Design review of a minibinder against a DUF4476 domain-containing protein

The target, a Gemmatimonadota bacterium protein or one domain of it: MLKIGVKLGWNFPAIRDDDLISYAEVCSSDRDRNEMMEVVAPHFEGGFTQWSATRLLWAFTFDSGRLDAVELFQEELQELSEQDRRYILREFSQGSSREKAEELLLR

The starting binder, 93 residues long: SPRIEKELKEGIAQAFAVNGLDVDEDSELFQIAADQIKNNDDEDEFVEVLSTAMSGLSEELVDDIINELMKVAGDYRKKAKIDAYKKAAAANN

The predicted pose of the binder on its target:
């Protein structure tokens, strides 16, 4: 239903950060979450706050899924301040996952 | 939190039980599941470790159990993050 409505495209309301979180939360796996995010990303408007970015990352079970989400929304997340980007990186475990997220968000 | 840890143990036991397995909390398999839920941040590695630990079971049954354990992991990790956030907020008051 959502996928079909988004593809038809006309007069569909903009998808905001709270909508992304809701869509991620109704999925039962990170694979499904990443697939959902890929479908809705072209319609996402308005960007993130530090809090909504944090909540989106909380919806994922694994850092592997979080990394895919960060990569998908990299441009929008880069619009946050450097301090906010460093703050949301705390959602990643130390080690390779966090290093990869830092490369995406801190260059 | 003791409550979140109790719920984790109950969730793991239930994930096995709905698939017909009675797995004791002290068993190696239960401890592997708990460790993966708490500590493994990579979904593919999570699946690999658990599949290996259950290599004596059919692939269909293993897949069903792992899917249930992923739901337990999601619930546990979200509760743990929310609890840590609440404790940090309370400490600032």
């Amino acid at each position: 239903m959502l996928k079909i409505g988004v593809k038809l495209g006309w007069n569909f309301p903009a998808i905001r950060d709270d909508d992304l979180i809701s869509y991620a939360e109704v999925c039962s796996s990170d694979r499904d979450r990443n697939e959902m995010m890929e479908v809705v990303a072209p319609h996402f408007e308005g960007g993130f706050t530090q809090w909504s970015a944090t909540r989106l990352l909380w919806a994922f079970t694994f850092d592997s899924g979080r990394l895919d989400a960060v990569e998908l929304f990299q441009e929008e997340l880069q619009e946050l301040s450097e301090q906010d980007r460093r703050y949301i990186l705390r959602e990643f475990s130390q080690g390779s996952s966090r290093e990869k997220a830092e490369e995406l968000l801190l260059r | 939190s003791p409550r979140i840890e109790k719920e984790l143990k109950e969730g793991i036991a239930q994930a096995f039980a709905v698939n017909g397995l009675d797995v004791d909390e002290d068993s190696e398999l239960f401890q592997i599941a708990a460790d993966q839920i708490k500590n493994n941040d990579d979904e593919d590695e999570f699946v690999e470790v658990l599949s290996t630990a259950m290599s004596g079971l059919s692939e269909e049954l293993v897949d069903d159990i792992i899917n249930e354990l992923m739901k337990v992991a999601g619930d546990y990790r979200k509760k743990a993050k929310i609890d840590a956030y609440k404790k940090a907020a309370a400490a600032n008051n």

The site on the target includes helical residues D30, R31, W58, D63, S64, R66, R90 and E91, and loop residues S28, S29, T61, F62, S93 and Q94. The binder meets it with a loop, helix 3 and helix 4. Every structure here is a computed model, and every binding outcome is a prediction rather than a measurement. Each step makes its swaps on the baseline, the best binder so far.

Step 1. With N40I/D41Q, predicted affinity increases. In the binder's loop, D41 sits beside the target's like-charged D63. Q41 keeps the backbone pairing with target D63 and S64, gives up a hydrogen bond to S93, and adds bonds to R66 and the D63 backbone. Binder E43 also reaches the target's R31 backbone. Relieved repulsion is a plausible cause, though I40, which like N40 only grazes target F62, may contribute. Both swaps enter the baseline.

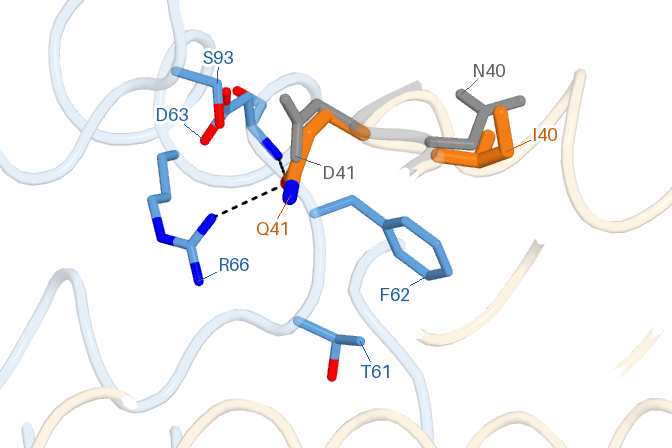
D41Q and N40I near target T61, F62, D63, R66 and S93, with old side chains gray, new ones orange and target residues blue. Dashes in these pictures mark polar contacts in a single prediction; the text follows the consensus of the predictions, so the two can differ.

Step 2. E43Q/K71M is strongly disfavored by the calculation. On helix 3, E43 hydrogen-bonds to the target's R31 backbone and, through its own backbone, to S64. Q43 keeps only the contact with target F62, while M71 on helix 4 merely brushes target S28. The lost bonds may outweigh any relief of repulsion from target D30. Neither swap is kept.

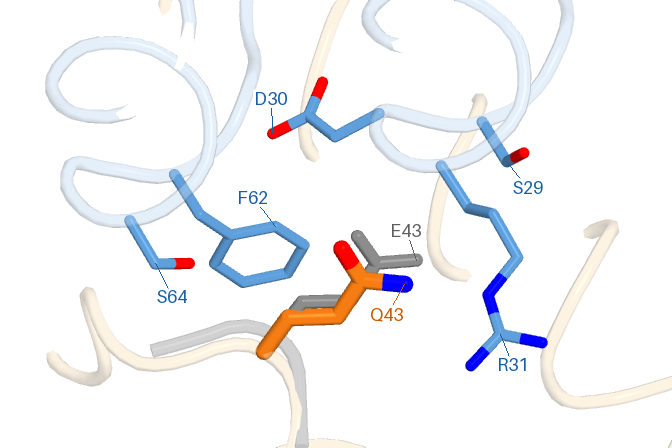
E43Q with target S29, D30, R31, F62 and S64.

Step 3. E43H is predicted to bind much more weakly. H43 likewise retains only target F62, and the disturbance spreads: binder Q41 loses hydrogen bonds to target D63 and S64, and binder R77 leaves F62. This lone swap suggests that glutamate, whose carboxylate readily accepts bonds from backbone amides, helps seat the neighboring loop. E43 stays.

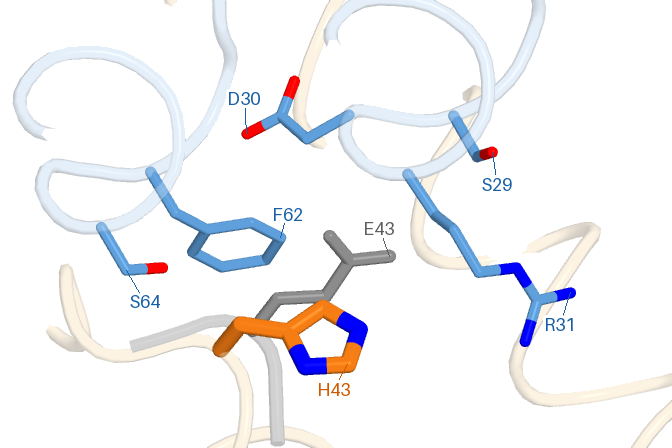
E43H with target S29, D30, R31, F62 and S64.

Step 4. Computed binding goes down sharply with E43R/R77K. The model cannot place this binder reliably, so its contacts are unknown. The swaps reverse the charge at 43 and replace helix 4's R77, which bonds to the target's T61 backbone and lies against T61 and F62. Either could be responsible, and both are dropped.

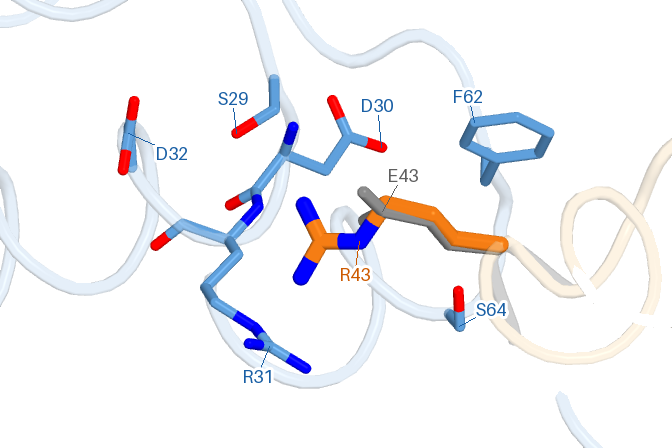
E43R laid onto the baseline pose, with target S29, D30, R31, D32, F62 and S64.

Step 5. Y85R is expected to be a much stronger binder. On helix 4, Y85 rests against target W51 and W58, whereas R85 forms a salt bridge with target E91, despite the nearby positive R90. Elsewhere, binder E43 gains a bond to the target's D30 backbone, Q41 meets target S93 and M70 meets target S29, while binder K78 loses its salt bridge to target E25. The new charge pair and these adjustments probably outweigh the lost aromatic packing. R85 joins the baseline.

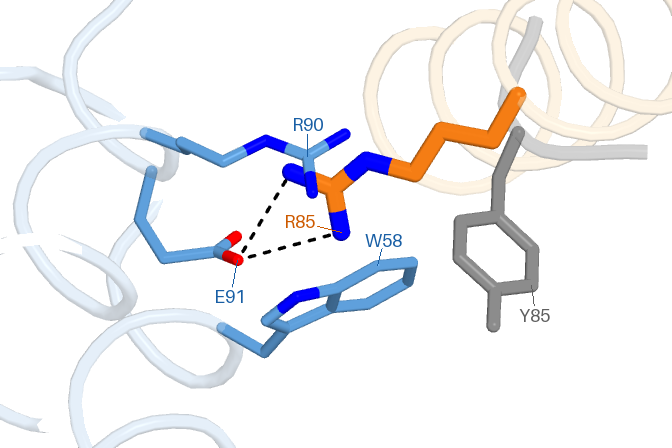
Y85R with target W58, R90 and E91, the old binder laid onto the new pose.

Step 6. Predicted affinity decreases steeply with K81N. One helical turn from R85, binder K81 lies along target W58 and engages E91 through a salt bridge and a bond to its backbone. The shorter, neutral N81 keeps only W58, and binder K78 loses contact with that ring. Reaching E91 appears to matter more than avoiding the target's like-charged R66, so K81 remains.

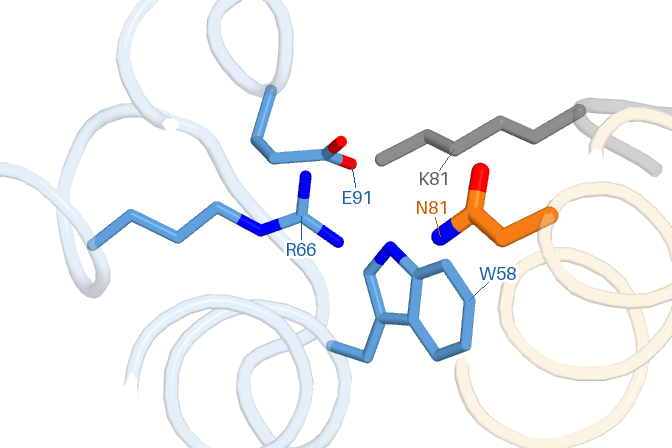
K81N with target W58, R66 and E91.

Step 7. D22E/M70F leaves computed binding essentially unchanged. On helix 4, M70 touches only target S29, while the phenylalanine ring covers S28, S29 and F62. Binder loop position 22 makes no lasting contact in either form, and binder E43 again approaches the target's like-charged D30. Broader packing brings no net gain in this pair, and the baseline stands.

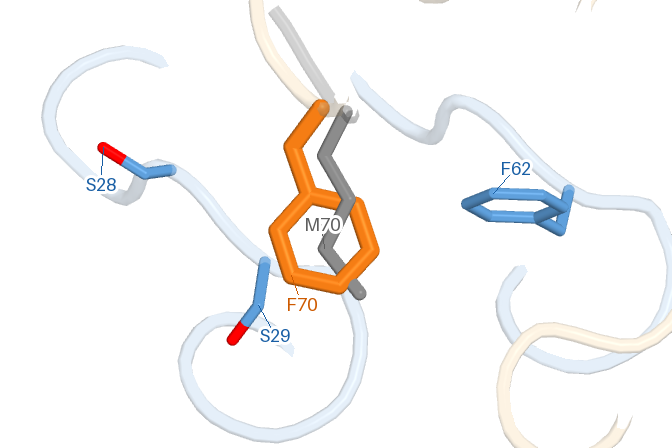
M70F with target S28, S29 and F62.

Step 8. I66L/M70F is favored by the calculation. F70 covers the same target S28, S29 and F62, and binder E43 again nears target D30. Position 66 on helix 4 stays clear of the target as either residue, so the contacts do not explain the difference from step 7. Leucine may suit the helix better, or D22E may have masked a benefit of F70. Both swaps are carried forward.

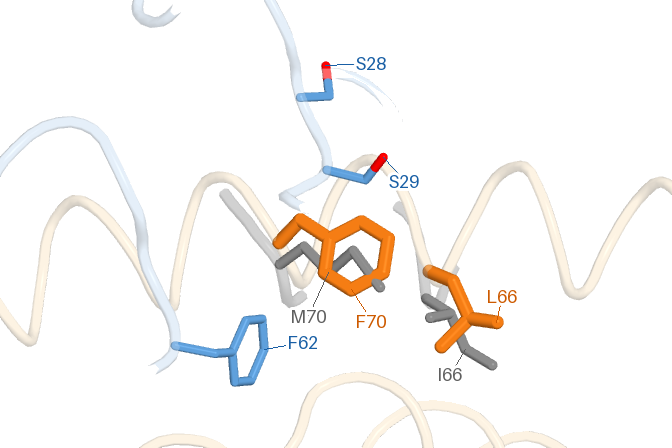
M70F and I66L with target S28, S29 and F62.

Step 9. Q41H/K78L is predicted to bind far more weakly. H41 keeps the backbone pairing with target D63 and S64, but loses glutamine's additional bonds to them and its contact with S93. Binder F70 also slips off target S28. On helix 4, L78 touches target W58 just as K78 does. The visible losses point toward position 41, although the swaps are not separated. Both are discarded.

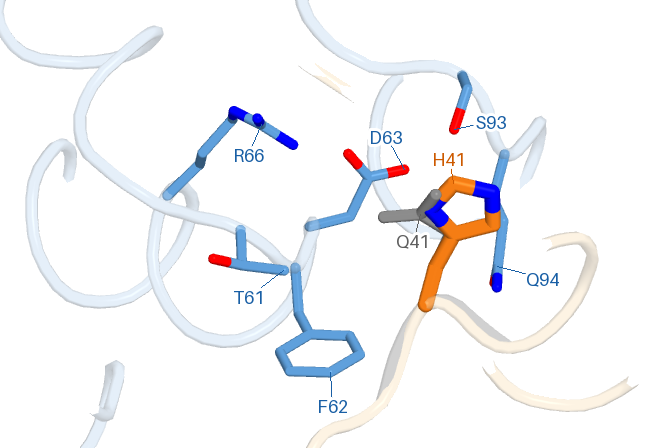
Q41H with target T61, F62, D63, R66, S93 and Q94.

Step 10. With D42W/E43N, computed binding goes down heavily, and no dependable complex emerges. The binder's loop residue D42 only skims target F62 and S64, while E43 bonds to the target's D30 and R31 backbone. Asparagine may be too short for that role, and tryptophan may crowd the loop. The baseline is unchanged.

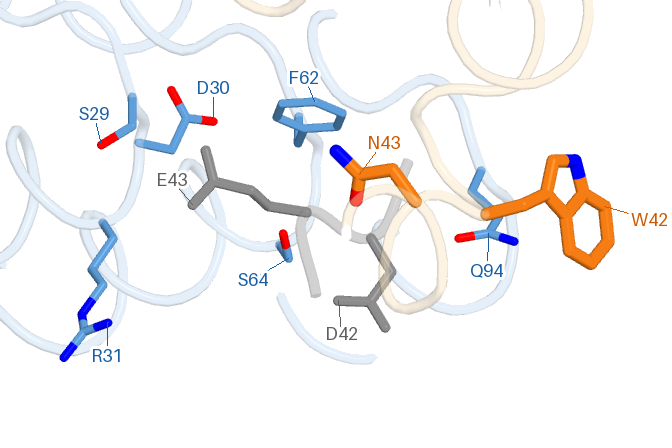
E43N and D42W laid onto the baseline pose, with target S29, D30, R31, F62, S64 and Q94.

Step 11. Predicted affinity holds about level with I82L. Both side chains rest on target W58 from helix 4, which suggests that the ring accepts either branching pattern in an aliphatic neighbor of this size. I82 is retained.

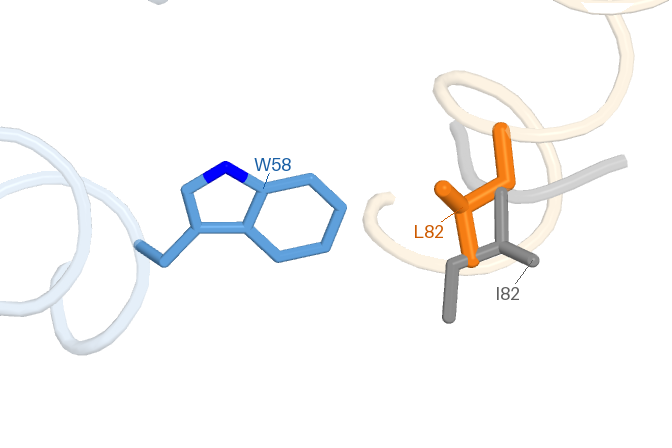
I82L with target W58.

Step 12. Q41L/D42V is expected to be a much weaker binder. L41 preserves the backbone pairing and the packing against target D63, but loses the additional hydrogen bonds and the contacts with target S93 and Q94. V42 settles against target S64, and binder F70 leaves target S28. A nonpolar side chain at 41 probably suits this polar patch poorly, though V42 may share the cost. Neither is adopted.

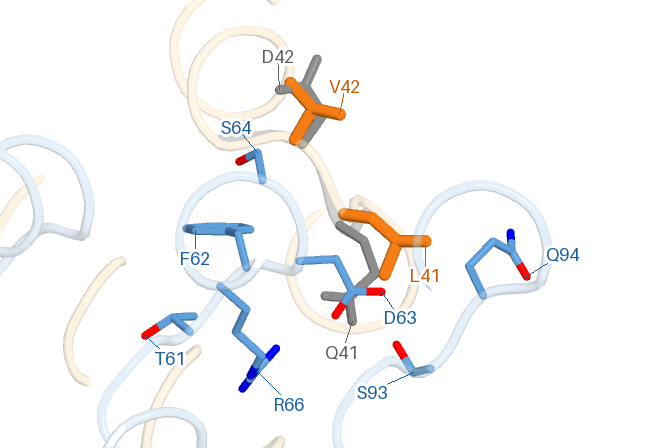
Q41L and D42V with target T61, F62, D63, S64, R66, S93 and Q94.

Step 13. The calculation heavily disfavors E43K/I82F, and the binder's placement is too uncertain to read contacts. Lysine cannot accept hydrogen bonds from the target's backbone as E43 can, and phenylalanine adds bulk where I82 meets target W58. The earlier results at 43 make lysine the likelier cause, leaving F82 unresolved. Both are set aside.

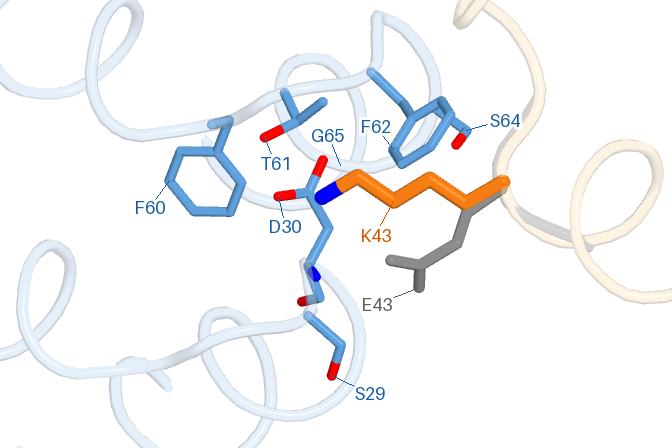
E43K laid onto the baseline pose, with target S29, D30, F60, T61, F62, S64 and G65.

Step 14. Predicted affinity decreases greatly with E43Y/K78R, again without a trustworthy pose. Tyrosine puts a large ring where the carboxylate meets the target's D30 and R31 backbone, while arginine preserves the charge at 78, beside target W58. Losing glutamate seems the more disruptive change. The baseline keeps E43 and K78.

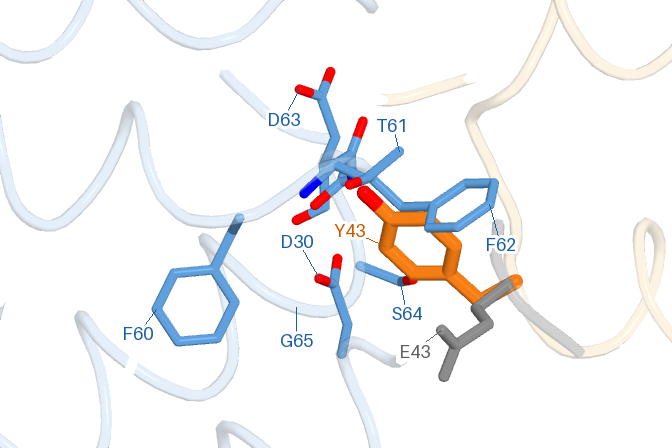
E43Y laid onto the baseline pose, with target D30, F60, T61, F62, D63, S64 and G65.

Step 15. R77E/R85F is predicted to bind much more weakly, with no reliable binding geometry. Glutamate cannot donate R77's hydrogen bond to the target's T61 backbone, and phenylalanine cannot form R85's salt bridge with target E91. Both losses plausibly matter, and both arginines stay.

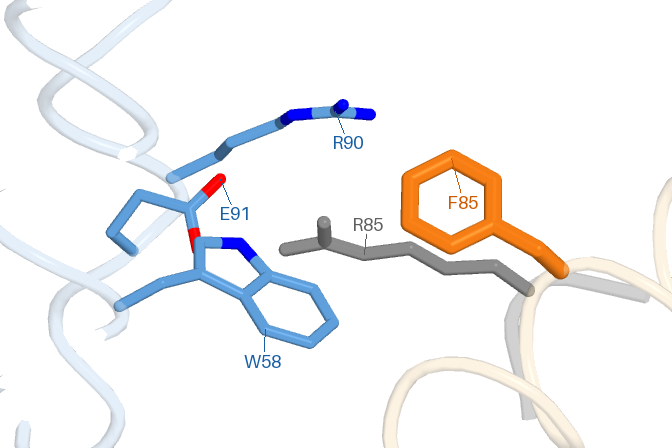
R85F laid onto the baseline pose, with target W58, R90 and E91.

Step 16. Computed binding goes down with Q41Y/R85Q. Y41 keeps the backbone pairing and the contacts with target D63, S93 and Q94, but lacks glutamine's additional hydrogen bonds. Q85 gives up target E91 and R90 for a faint touch on W58. Either loss of polar contacts could account for the decline, and neither swap is kept.

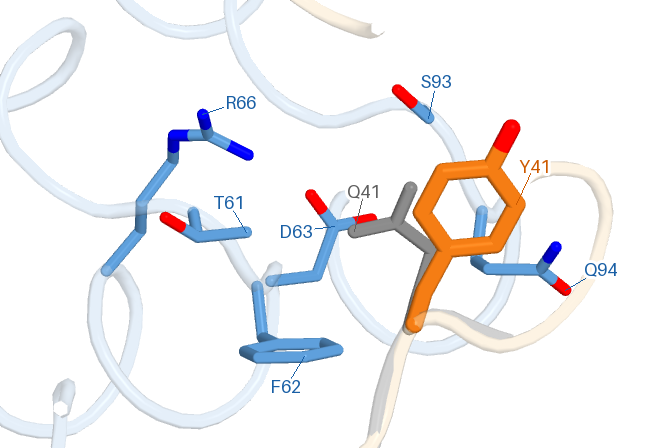
Q41Y with target T61, F62, D63, R66, S93 and Q94.

The best design overall comes from step 8 and carries N40I/D41Q/I66L/M70F/Y85R. It is predicted to bind much more tightly than the start, with a confidently modelled interface.

Its sequence: SPRIEKELKEGIAQAFAVNGLDVDEDSELFQIAADQIKNIQDEDEFVEVLSTAMSGLSEELVDDILNELFKVAGDYRKKAKIDARKKAAAANN

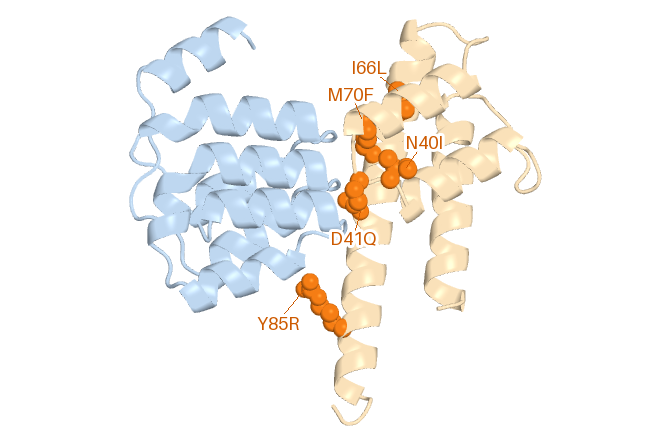
The final complex, with the target pale blue, the binder pale orange and side chains that differ from the start as orange spheres.

Against this target, the predictions favor glutamate at binder position 43, bonded to the target's D30 and R31 backbone despite the neighboring negative charge. They also favor long, positive side chains at 81 and 85, lysine and arginine, reaching target E91. Glutamine is the best-supported choice at 41, where the binder's loop pairs with target D63 and S64, and arginine at 77 bonds to the target's T61 backbone, though swaps at these two positions were only tested alongside others.

Packing completes the modelled interface. Binder F46 and F70 meet target F62, with F70 favored in combination with L66, while binder K78, K81 and either isoleucine or leucine at 82 lie against target W58. The predictions argue against replacing E43, removing the positive charge at 81 or 85, or trading Q41's hydrogen bonds for a ring or a nonpolar side chain.